# Designing an antibody against an FMN-dependent azoreductase

The target is an FMN-dependent NADH-azoreductase from the bacterial family Paenibacillaceae.

Target sequence: MKVMVLSGSSRPNSNTRGLAKEVCAHLEQQKVDVLFFDVGINELPIYKGGEDMEHPEVKRLQRYAEEADAFFVCTPEYHSGMSGALKNALDFLHGDHFRGKPVMIAAVGGGGKGGINALNNLRTVLRGVYALVLSDQYVTDMSCYNDRCELVHDDSRTRLKEMVCELLRVTKALKQS

The binder is an antibody Fv with these starting heavy and light chains: VH: QVQLVQSGAEVKKPGSSVKVSCKASGGSILQFAVSWVRQAPGQGLEWMGWILPVFEKTNYAQKFQGRVIITADESSNTAYMELNSLKSEDTAVYYCAKVYSKHIRLLPYFGSSYMDIWGQGTMVTVSS VL: DIVLTQTPLSLPVSLGDQASISCRSSQSLLRDKGSNYLHWYLQKPGQSPKLLIYKASLQYSGVPDRFSGSGSGTDFTLKISRVEAEDLGVYFCSQTFDPKSITFGAGTKLELK

This is the structural model for those sequences.
């Protein structure tokens, strides 16, 4: 079983990468093959149609999405939406990458209700490419992370572990049907 | 294309430590694992360990367990290898190498990887 | 640990000769998908090792066609169809079948007679 974890912040030191790394740790604990893609490490060109499809990082992104059985997508909230870098990554993907595959989503927000708008925005985009976005989701805020951008809030870590377990349960059920 | 440039030669006394740097250019150190290999004068290659910097995950050869520390720093795009409690037998050229992988993968899947780009080497001499 | 045994340890040649270097593994390096996790490196005098062949038989980018790798499981061979002066140096096999204990052969020195 392969799960693609997509980290949607282009910042070099980001809480979104910290969120994605916590998800990866739970997947590793379950002996899952993790395909990690981070838009701040794996830099993509701006989507312009088909001409950039030979770019090495575009090929990597598409290969990961094709091979994945499931996805976990992490985003910051920028201006009440997902990051522009994450949206750009998704513009290189198609329904054939997502169709019939479950997706779990989580966000890093600014506090209070921050992050929910990014998740709603992300659900709209993922529906457009036929992803099976699961009903569970989670928002962390800045206070959940230490100065090294590691997720240290125990309740958030527990919740993410539960979400990973649910993602894997649904993925196994769909593969057997 | 990624390039790896290592720190300069060092002369050390027995019982001391050495820390060799390996700076990446042409790509982020977070995109690949970095392996460390040494070669004593007139001898073969000996693997010491590797780091996968994005996850801060390390694995050390049993011979060096407890004496070697491999780290990486995102802001300087540099990997480091520190070898403690030096002996005369540790006199060698120390290489860092980029580990090729089709995917950024966690440890049990690392076995498909090979070392495609090597640093120039760092001579470390341990003498009284 | 997986032990790799190279033979010969020294291989004297004349330019233009065919050369053959053996690497034997203490256990199979073959994975379920038919890939062998054995790689070949050349270290020229005063230089870092350079990758020649990966996964037993695949040529790395820029490696001349006169280099070929073969074998599977426990027995592997590197061949040079016509030795050139630039091919002189030490050849190492290496395995990555066990990512927690990467090992090298002792090396084969390719040198002029």
């Amino acid at each position: 079983m392969k799960v693609m974890v997509l980290s949607g912040s282009s910042r070099p030191n980001s809480n979104t990468r910290g969120l994605a790394k916590e998800v990866c740790a739970h997947l590793e604990q379950q002996k899952v093959d993790v395909l990690f893609f981070d838009v701040g490490i794996n830099e993509l060109p701006i989507y312009k149609g088909g001409e950039d499809m030979e770019h090495p990082e575009v090929k990597r992104l598409q290969r990961y999405a094709e091979e994945a059985d499931a996805f976990f997508v992490c985003t910051p909230e920028y201006h009440s939406g997902m990051s522009g870098a994450l949206k750009n990554a998704l513009d290189f993907l198609h329904g054939d990458h997502f169709r019939g595959k479950p997706v779990m989503i989580a966000a890093v927000g600014g506090g209070g209700k921050g992050g929910i708008n990014a998740l709603n925005n992300l659900r709209t985009v993922l529906r457009g490419v036929y992803a099976l976005v699961l009903s569970d989701q989670y928002v962390t805020d800045m206070s959940c992370y230490n100065d090294r951008c590691e997720l240290v809030h125990d309740d958030s870590r527990t919740r993410l572990k539960e979400m990973v377990c649910e993602l894997l349960r649904v993925t196994k059920a769909l593969k057997q049907s | 294309q990624v390039q790896l440039v290592q720190s300069g030669a060092e002369v050390k006394k027995p019982g001391s430590s050495v820390k060799v740097s390996c700076k990446a250019s042409g790509g982020s150190i977070l995109q690949f694992a970095v392996s460390w290999v040494r070669q004593a004068p007139g001898q073969g290659l000996e693997w010491m360990g590797w780091i996968l910097p994005v996850f801060e995950k390390t694995n050390y050869a049993q011979k060096f367990q407890g004496r070697v520390i491999i780290t990486a720093d995102e802001s300087s795009n540099t990997a480091y290898m520190e070898l403690n409690s030096l002996k005369s037998e540790d006199t060698a050229v120390y290489y860092c190498a980029k580990v090729y992988s089709k995917h950024i993968r966690l440890l049990p899947y690392f076995g498909s990887s090979y070392m495609d780009i090597w640093g120039q080497g760092t001579m470390v001499t341990v003498s009284s | 640990d997986i032990v790799l045994t190279q033979t010969p340890l020294s291989l004297p040649v004349s330019l233009g000769d065919q050369a053959s270097i053996s690497c034997r593994s203490s256990q199979s390096l073959l994975r379920d998908k038919g890939s062998n996790y054995l790689h070949w490196y050349l270290q020229k005098p005063g230089q870092s090792p350079k990758l020649l062949i990966y996964k037993a038989s695949l040529q790395y980018s820029g490696v001349p066609d006169r280099f070929s790798g073969s074998g599977s499981g426990t027995d592997f061979t590197l061949k040079i169809s016509r030795v050139e002066a630039e091919d002189l140096g030490v050849y190492f096999c290496s395995q990555t079948f066990d990512p927690k204990s990467i090992t090298f052969g002792a090396g084969t020195k390719l040198e002029l007679k």

Residues are numbered sequentially along each chain, not by an antibody scheme. Binder residues are marked heavy or light, and those they contact belong to the target.

The site centres on the target's strand from D33 to F36, with K2 on another strand. One helix contributes R17, K21, C24 and E28, a second contributes R60, R63, Y64 and E67, and loops add residues such as K31 and I41. All structures and binding changes here are a computational model's predictions, not experimental observations. Each mutant is built on and compared with the template, the best design so far.

## The helices and the strand between them

Heavy F55, in CDR-H2, rests against K21, C24 and F36. Heavy K102, in CDR-H3, makes backbone hydrogen bonds with R60 and R63, its positive side chain close to R63. What happens with heavy F55T and K102Y together?

Predicted affinity is far lower, and the model cannot place the mutant with confidence. Threonine probably covers too little of the surface under the phenyl ring, though either edit could be responsible.

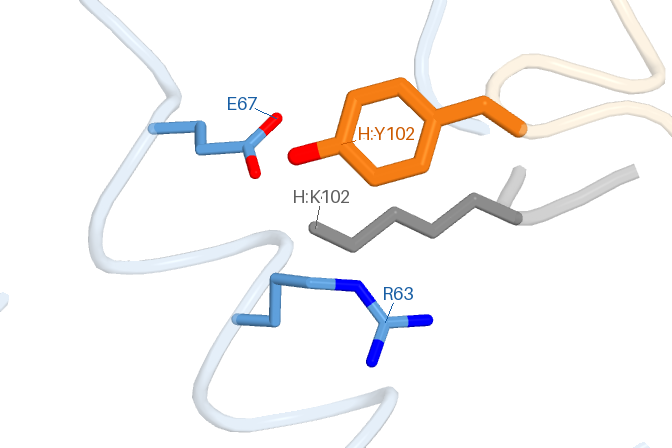
Heavy K102Y is laid onto the earlier pose near target R63 and E67, with the old side chain gray, the new one orange and target residues blue. In every panel, a dashed line is a polar contact in that particular model; a bond that most other predictions lack is treated as absent in the text.

Next to that lysine, heavy H103 lies against L35 and Y64 and hydrogen-bonds to E67. How does heavy K102E fare when paired with H103M?

This mutant scores above the template and replaces it. Heavy E102 keeps a backbone hydrogen bond with R63, while heavy M103 fits against K2, L35 and E67. No salt bridge appears, so a gain at 102 would most plausibly come from easing repulsion with R63. The two edits' shares cannot be separated.

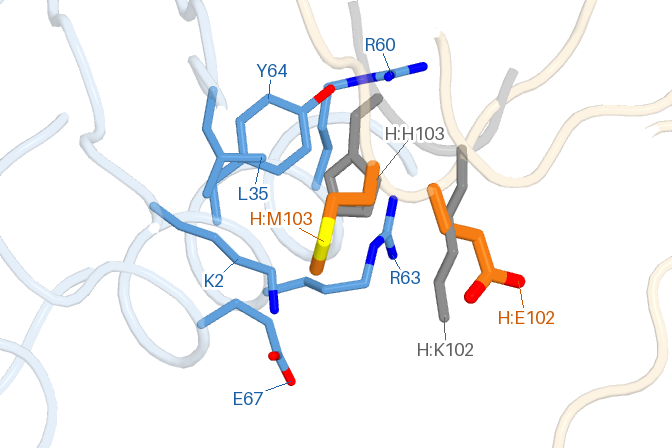
Heavy H103M and K102E are shown with target K2, L35, R60, R63, Y64 and E67.

Heavy V54 makes a backbone hydrogen bond with K21, and heavy L106 nestles against C24, E28 and V34. What follows if both become aromatic, through heavy V54W and L106F?

Predicted affinity falls sharply, and no reliable binding arrangement emerges. One or both rings may be too bulky for spaces that suit branched aliphatic side chains.

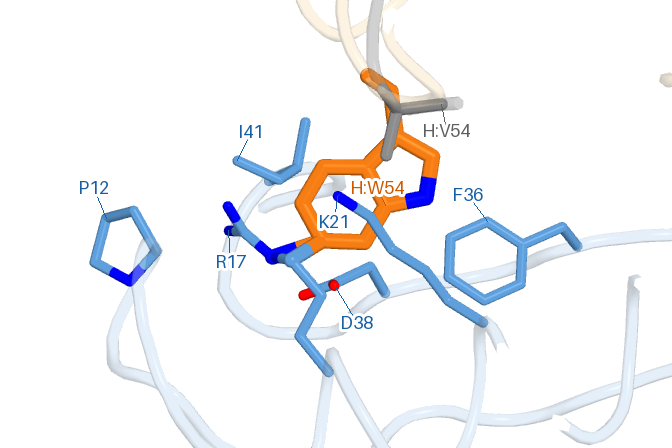
Heavy V54W is shown among target R17, K21, F36 and I41.

Heavy M103 touches K2, L35 and E67, and heavy L107 has a backbone hydrogen bond with E28. What do heavy M103Q and L107F do?

The mutant scores about level with the template, which stays. Heavy Q103 lies against L35 and Y64 and hydrogen-bonds to E67, much as histidine did, while heavy F107 leans on K31. These contacts seem to be an even trade for the old ones.

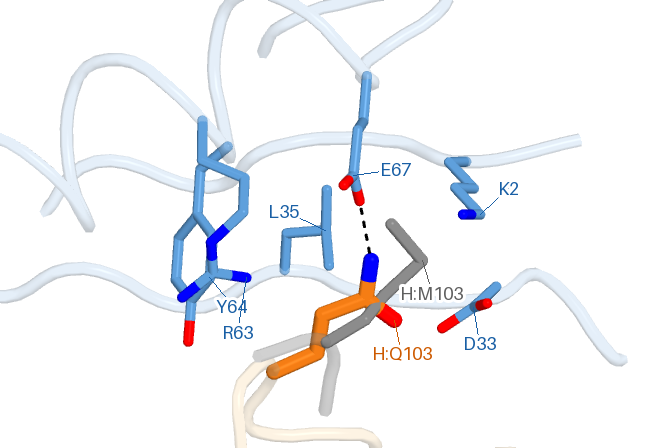
Heavy M103Q is shown with target K2, L35, Y64 and E67.

## Around I41 and the helix bearing K21

In CDR-H1, heavy L30 and Q31 both touch I41, and the glutamine also hydrogen-bonds to its backbone. How does this patch respond to heavy L30V and Q31M?

The mutant scores far below the template. Both new side chains still reach I41, but the hydrogen bond is gone. Methionine has no amide to pair with the target's backbone, which may explain the drop, though the shorter valine could contribute.

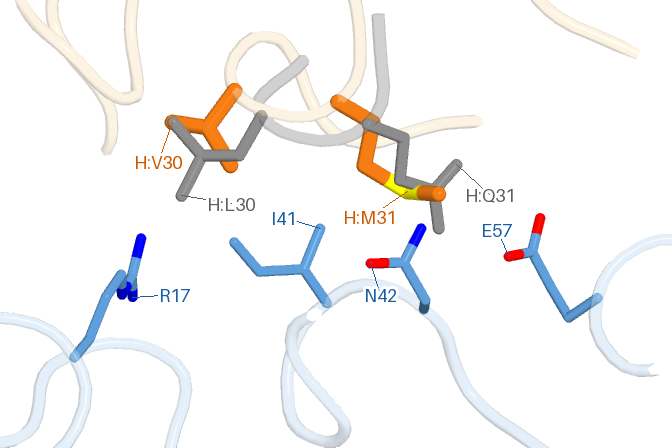
Heavy Q31M and L30V are shown near target R17, I41 and N42.

Heavy V54 has its backbone bond with K21, whereas heavy Y100 makes no lasting contact with the target. What comes of heavy V54N with Y100F?

Predicted affinity is much lower, and the binder's position becomes uncertain. A polar asparagine may be poorly suited to the hydrophobic surface near F36, although losing the tyrosine hydroxyl could also unsettle CDR-H3.

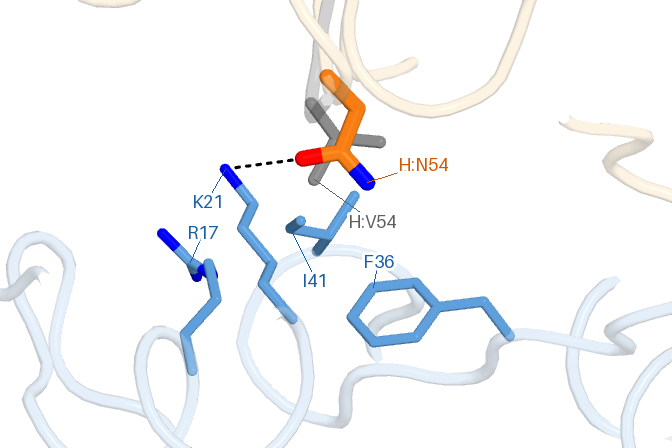
Heavy V54N is shown with target R17, K21, F36 and I41.

Heavy L106 sits against C24, E28 and V34, and heavy L107 bonds to E28 through the backbone. With charged residues nearby on the target, what is the effect of heavy L106K and L107E?

This pair scores well below the template, by a large margin. Both new residues make backbone hydrogen bonds with D33, and heavy R105 loses its salt bridge to that aspartate. The loop appears to shift once leucine no longer fills the patch at C24 and V34.

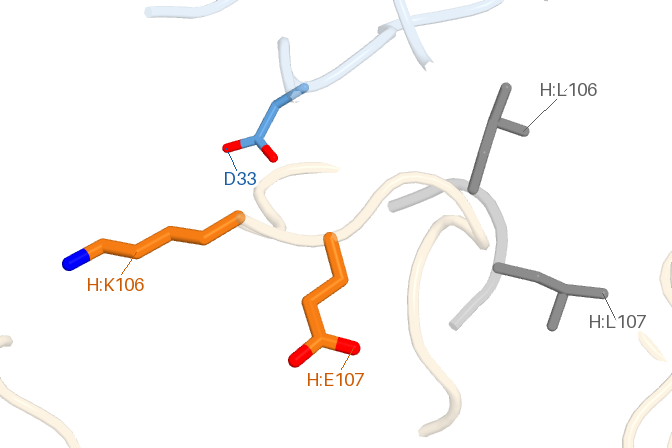
Heavy L106K and L107E are shown near target D33, with the old binder laid onto the new pose.

Back at I41, heavy L30 supplies nonpolar contact and heavy Q31 adds its hydrogen bond. What if the edits are heavy L30T and Q31K?

Predicted affinity again drops steeply, and this time the model finds no convincing placement. Threonine offers less hydrophobic surface, and lysine cannot reproduce an amide's bonding pattern. Either loss could weaken the hold on I41.

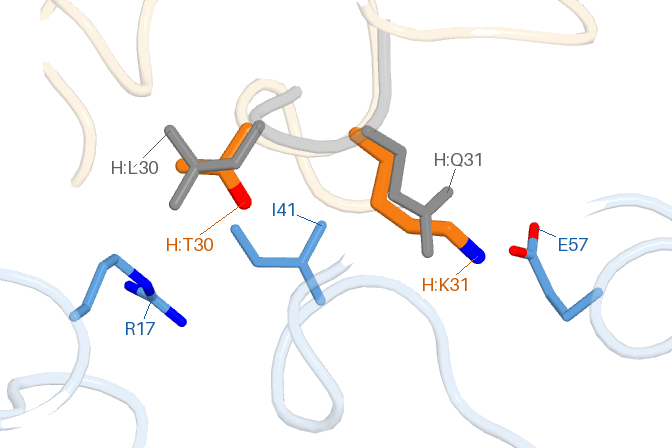
Heavy Q31K and L30T are shown with target R17, I41 and E57.

## The surfaces beside L35 and F36

Heavy M103 stretches across K2, L35 and E67. How does an aromatic ring compare, with heavy M103Y as the only edit?

Predicted affinity is essentially unchanged, so methionine stays. The tyrosine contacts L35, R63, Y64 and E67 and hydrogen-bonds to E67. Elsewhere, heavy E102 gains a backbone bond with R60, heavy I104 gains one with F36, and heavy L107 reaches K31. Why these additions bring no benefit is unclear, but position 103 appears to accept quite different side chains.

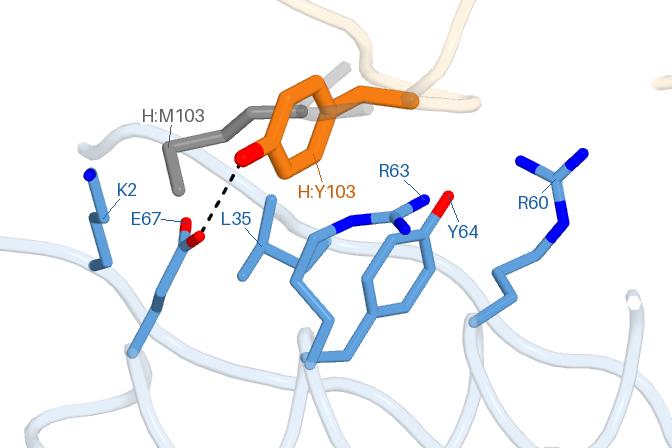
Heavy M103Y is shown among target L35, R60, R63, Y64 and E67.

The ring of heavy F55 covers K21, C24 and F36. What does heavy F55R do by itself?

The mutant scores far below the template and cannot be positioned reliably. Here the loss belongs to a single edit. Arginine brings a positive charge next to K21 and probably matches C24 and F36 poorly. Together with the threonine mutant, this suggests a need for a large hydrophobic side chain.

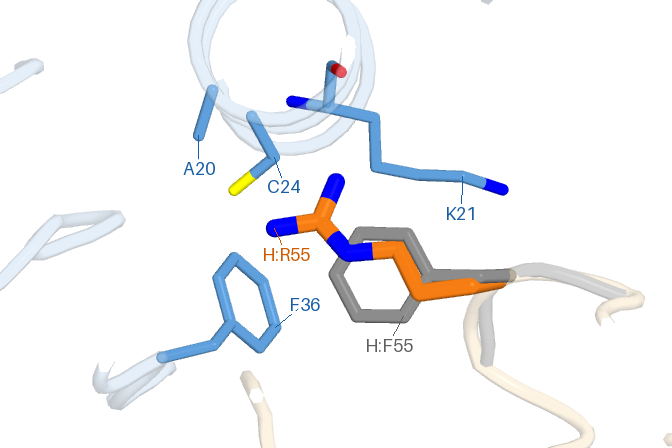
Heavy F55R is laid onto the earlier pose beside target A20, K21, C24 and F36.

## CDR-H3 and its neighbouring contacts

Heavy E102 makes a backbone hydrogen bond with R63, while heavy I104 only brushes V34, L35, R60 and Y64. Where do heavy E102Y and I104H lead?

They lead to much lower predicted affinity. Heavy Y102 now meets Y64 and hydrogen-bonds to E67, and heavy H104 merely grazes D33, suggesting that the loop has slid away from R60 and R63. Both mutants with tyrosine at 102 fare badly, although each carries a second edit.

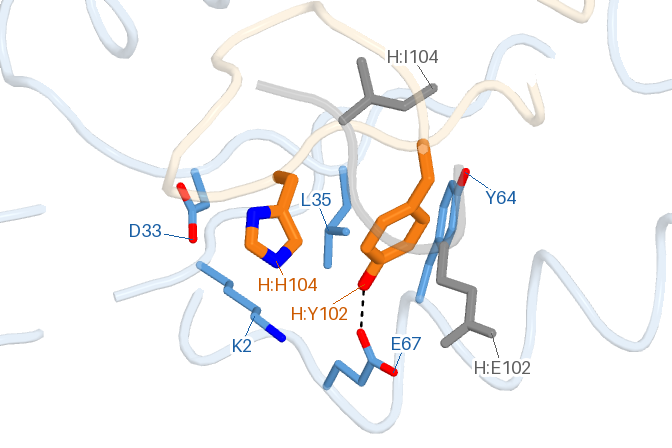
Heavy E102Y and I104H are shown with target D33, L35, Y64 and E67, the old binder laid onto the new pose.

Heavy L107 has its backbone bond with E28, and heavy Y109 just skims K31 and D33. How does the design respond to heavy L107A and Y109L?

It scores about the same as the template, which is retained. The alanine makes only slight contact with E28, and heavy L109 has no persistent partner. Neither original side chain seems to carry much of the interface.

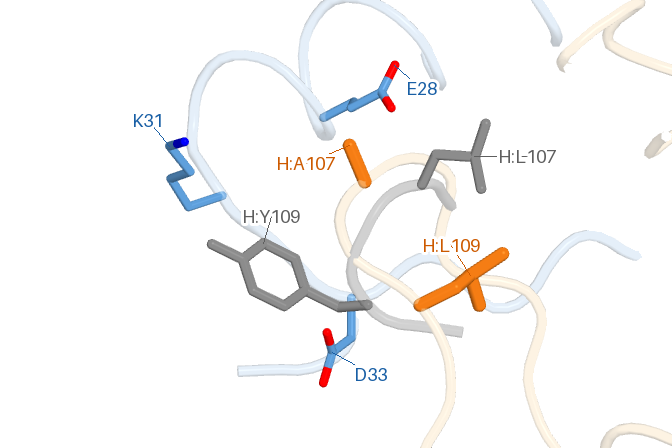
Heavy L107A and Y109L are shown near target E28, K31 and D33.

Heavy I104 is still only loosely in touch with V34, L35, R60 and Y64. What happens with heavy I104Y alone?

Predicted affinity is higher, and this mutant becomes the template. The tyrosine lies against R60, and the residue makes a backbone hydrogen bond with Y64. Heavy E102 gains a backbone bond with R60, heavy L107 meets D33, and light K33 is no longer close to the like charge of target K2. A broad ring suits an arginine's long, flat-ended side chain and probably seats the loop better.

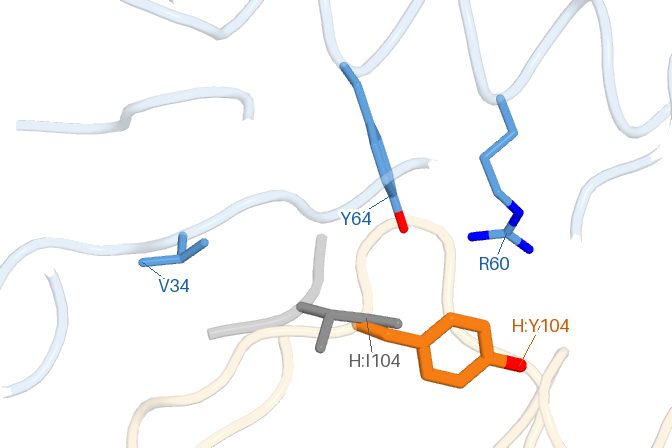
Heavy I104Y is shown with target V34, R60 and Y64.

In this template, heavy V54 touches F36 and keeps its backbone bond with K21, while heavy Y109 has no consistent contact. What is the result of heavy V54P with Y109L?

The mutant falls far below the template in predicted affinity. Proline preserves the K21 bond but touches I41 instead of F36. Heavy L107 gains contact with E28, yet heavy S101, E102 and Y104 all lose their hold on R60. Since heavy Y109L was tolerated in an earlier pairing, proline is the likelier cause, perhaps by altering how the whole binder sits.

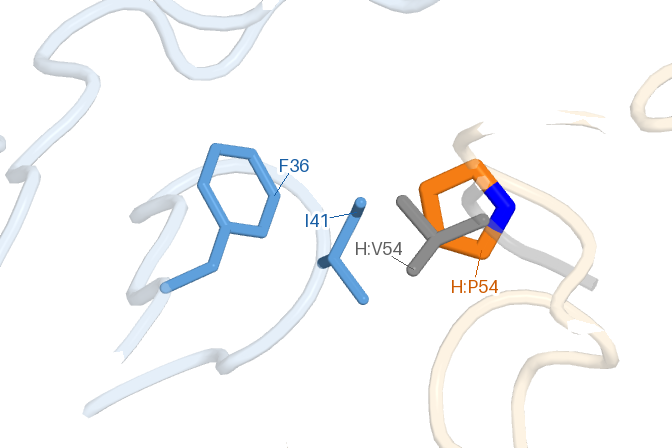
Heavy V54P is shown beside target F36 and I41.

Heavy R105 forms a salt bridge with D33 but also lies near the positive K2, and heavy P108 makes no regular contact. How do heavy R105M and P108G change matters?

The mutant scores above the template and takes its place. Methionine rests against K2 and D33, glycine stays clear of the target, and heavy L106 gains a backbone-to-backbone hydrogen bond with V34. Removing the repulsion may outweigh losing the salt bridge, or glycine's flexibility may let the loop settle against the strand. Neither edit is tested alone.

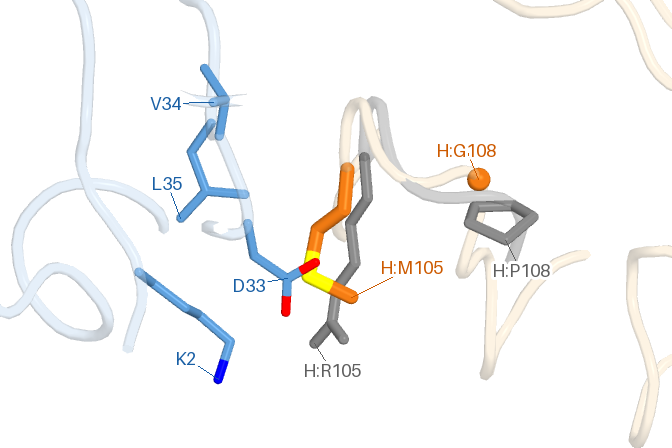
Heavy R105M and P108G are shown with target K2, D33, V34 and L35.

Heavy S28 has no stable contact, and heavy M103 now lies against L35, R63, Y64 and E67. What do heavy S28T and M103Y make of this setting?

Predicted affinity holds about steady, and the template is kept. Tyrosine meets the same residues as methionine, and threonine grazes I41. Heavy L107 gains contact with E28, while heavy Q31 loses its hydrogen bond to I41. The changes may offset each other, and that bond is apparently not indispensable by itself.

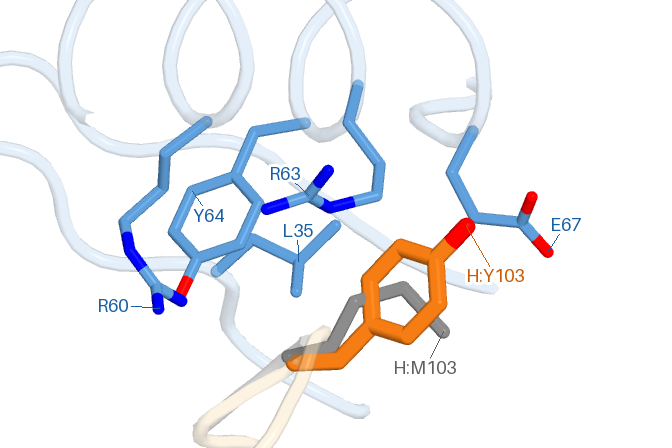
Heavy M103Y is shown with target L35, R63, Y64 and E67.

## The interface as a whole

The best design carries heavy K102E, H103M, I104Y, R105M and P108G, all in CDR-H3. Its predicted affinity is far higher than the starting design's, and its interface is modelled with confidence.

Its sequences are: VH: QVQLVQSGAEVKKPGSSVKVSCKASGGSILQFAVSWVRQAPGQGLEWMGWILPVFEKTNYAQKFQGRVIITADESSNTAYMELNSLKSEDTAVYYCAKVYSEMYMLLGYFGSSYMDIWGQGTMVTVSS VL: DIVLTQTPLSLPVSLGDQASISCRSSQSLLRDKGSNYLHWYLQKPGQSPKLLIYKASLQYSGVPDRFSGSGSGTDFTLKISRVEAEDLGVYFCSQTFDPKSITFGAGTKLELK

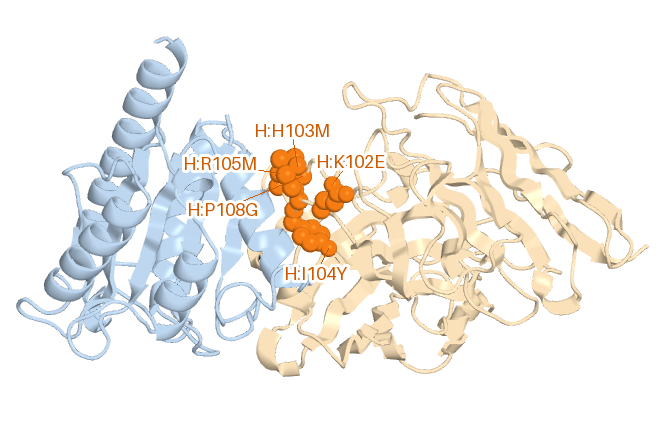
The whole final complex is shown with the target pale blue, the binder pale orange and side chains that differ from the start as orange spheres.

The predictions favor keeping the hydrophobic contacts: heavy L30 and Q31 at I41, heavy V54 and F55 over F36 and C24, and heavy L106 at C24 and V34. Mutants that alter these residues score far lower, though only heavy F55R is isolated. Salt bridges from heavy K57 to E28 and from heavy E74 to R17 persist but are untested.

Along CDR-H3, the predictions favor glutamate at heavy 102 beside R63, tyrosine at 104 against R60, and a neutral methionine at 105 between K2 and D33, paired with glycine at 108. Heavy 103 accepts methionine, tyrosine or glutamine, and heavy 107 and 109 tolerate other nonpolar residues. The predictions argue against positive charges beside the target's lysines and arginines, tyrosine at heavy 102, and polar, charged or oversized replacements at the hydrophobic contacts.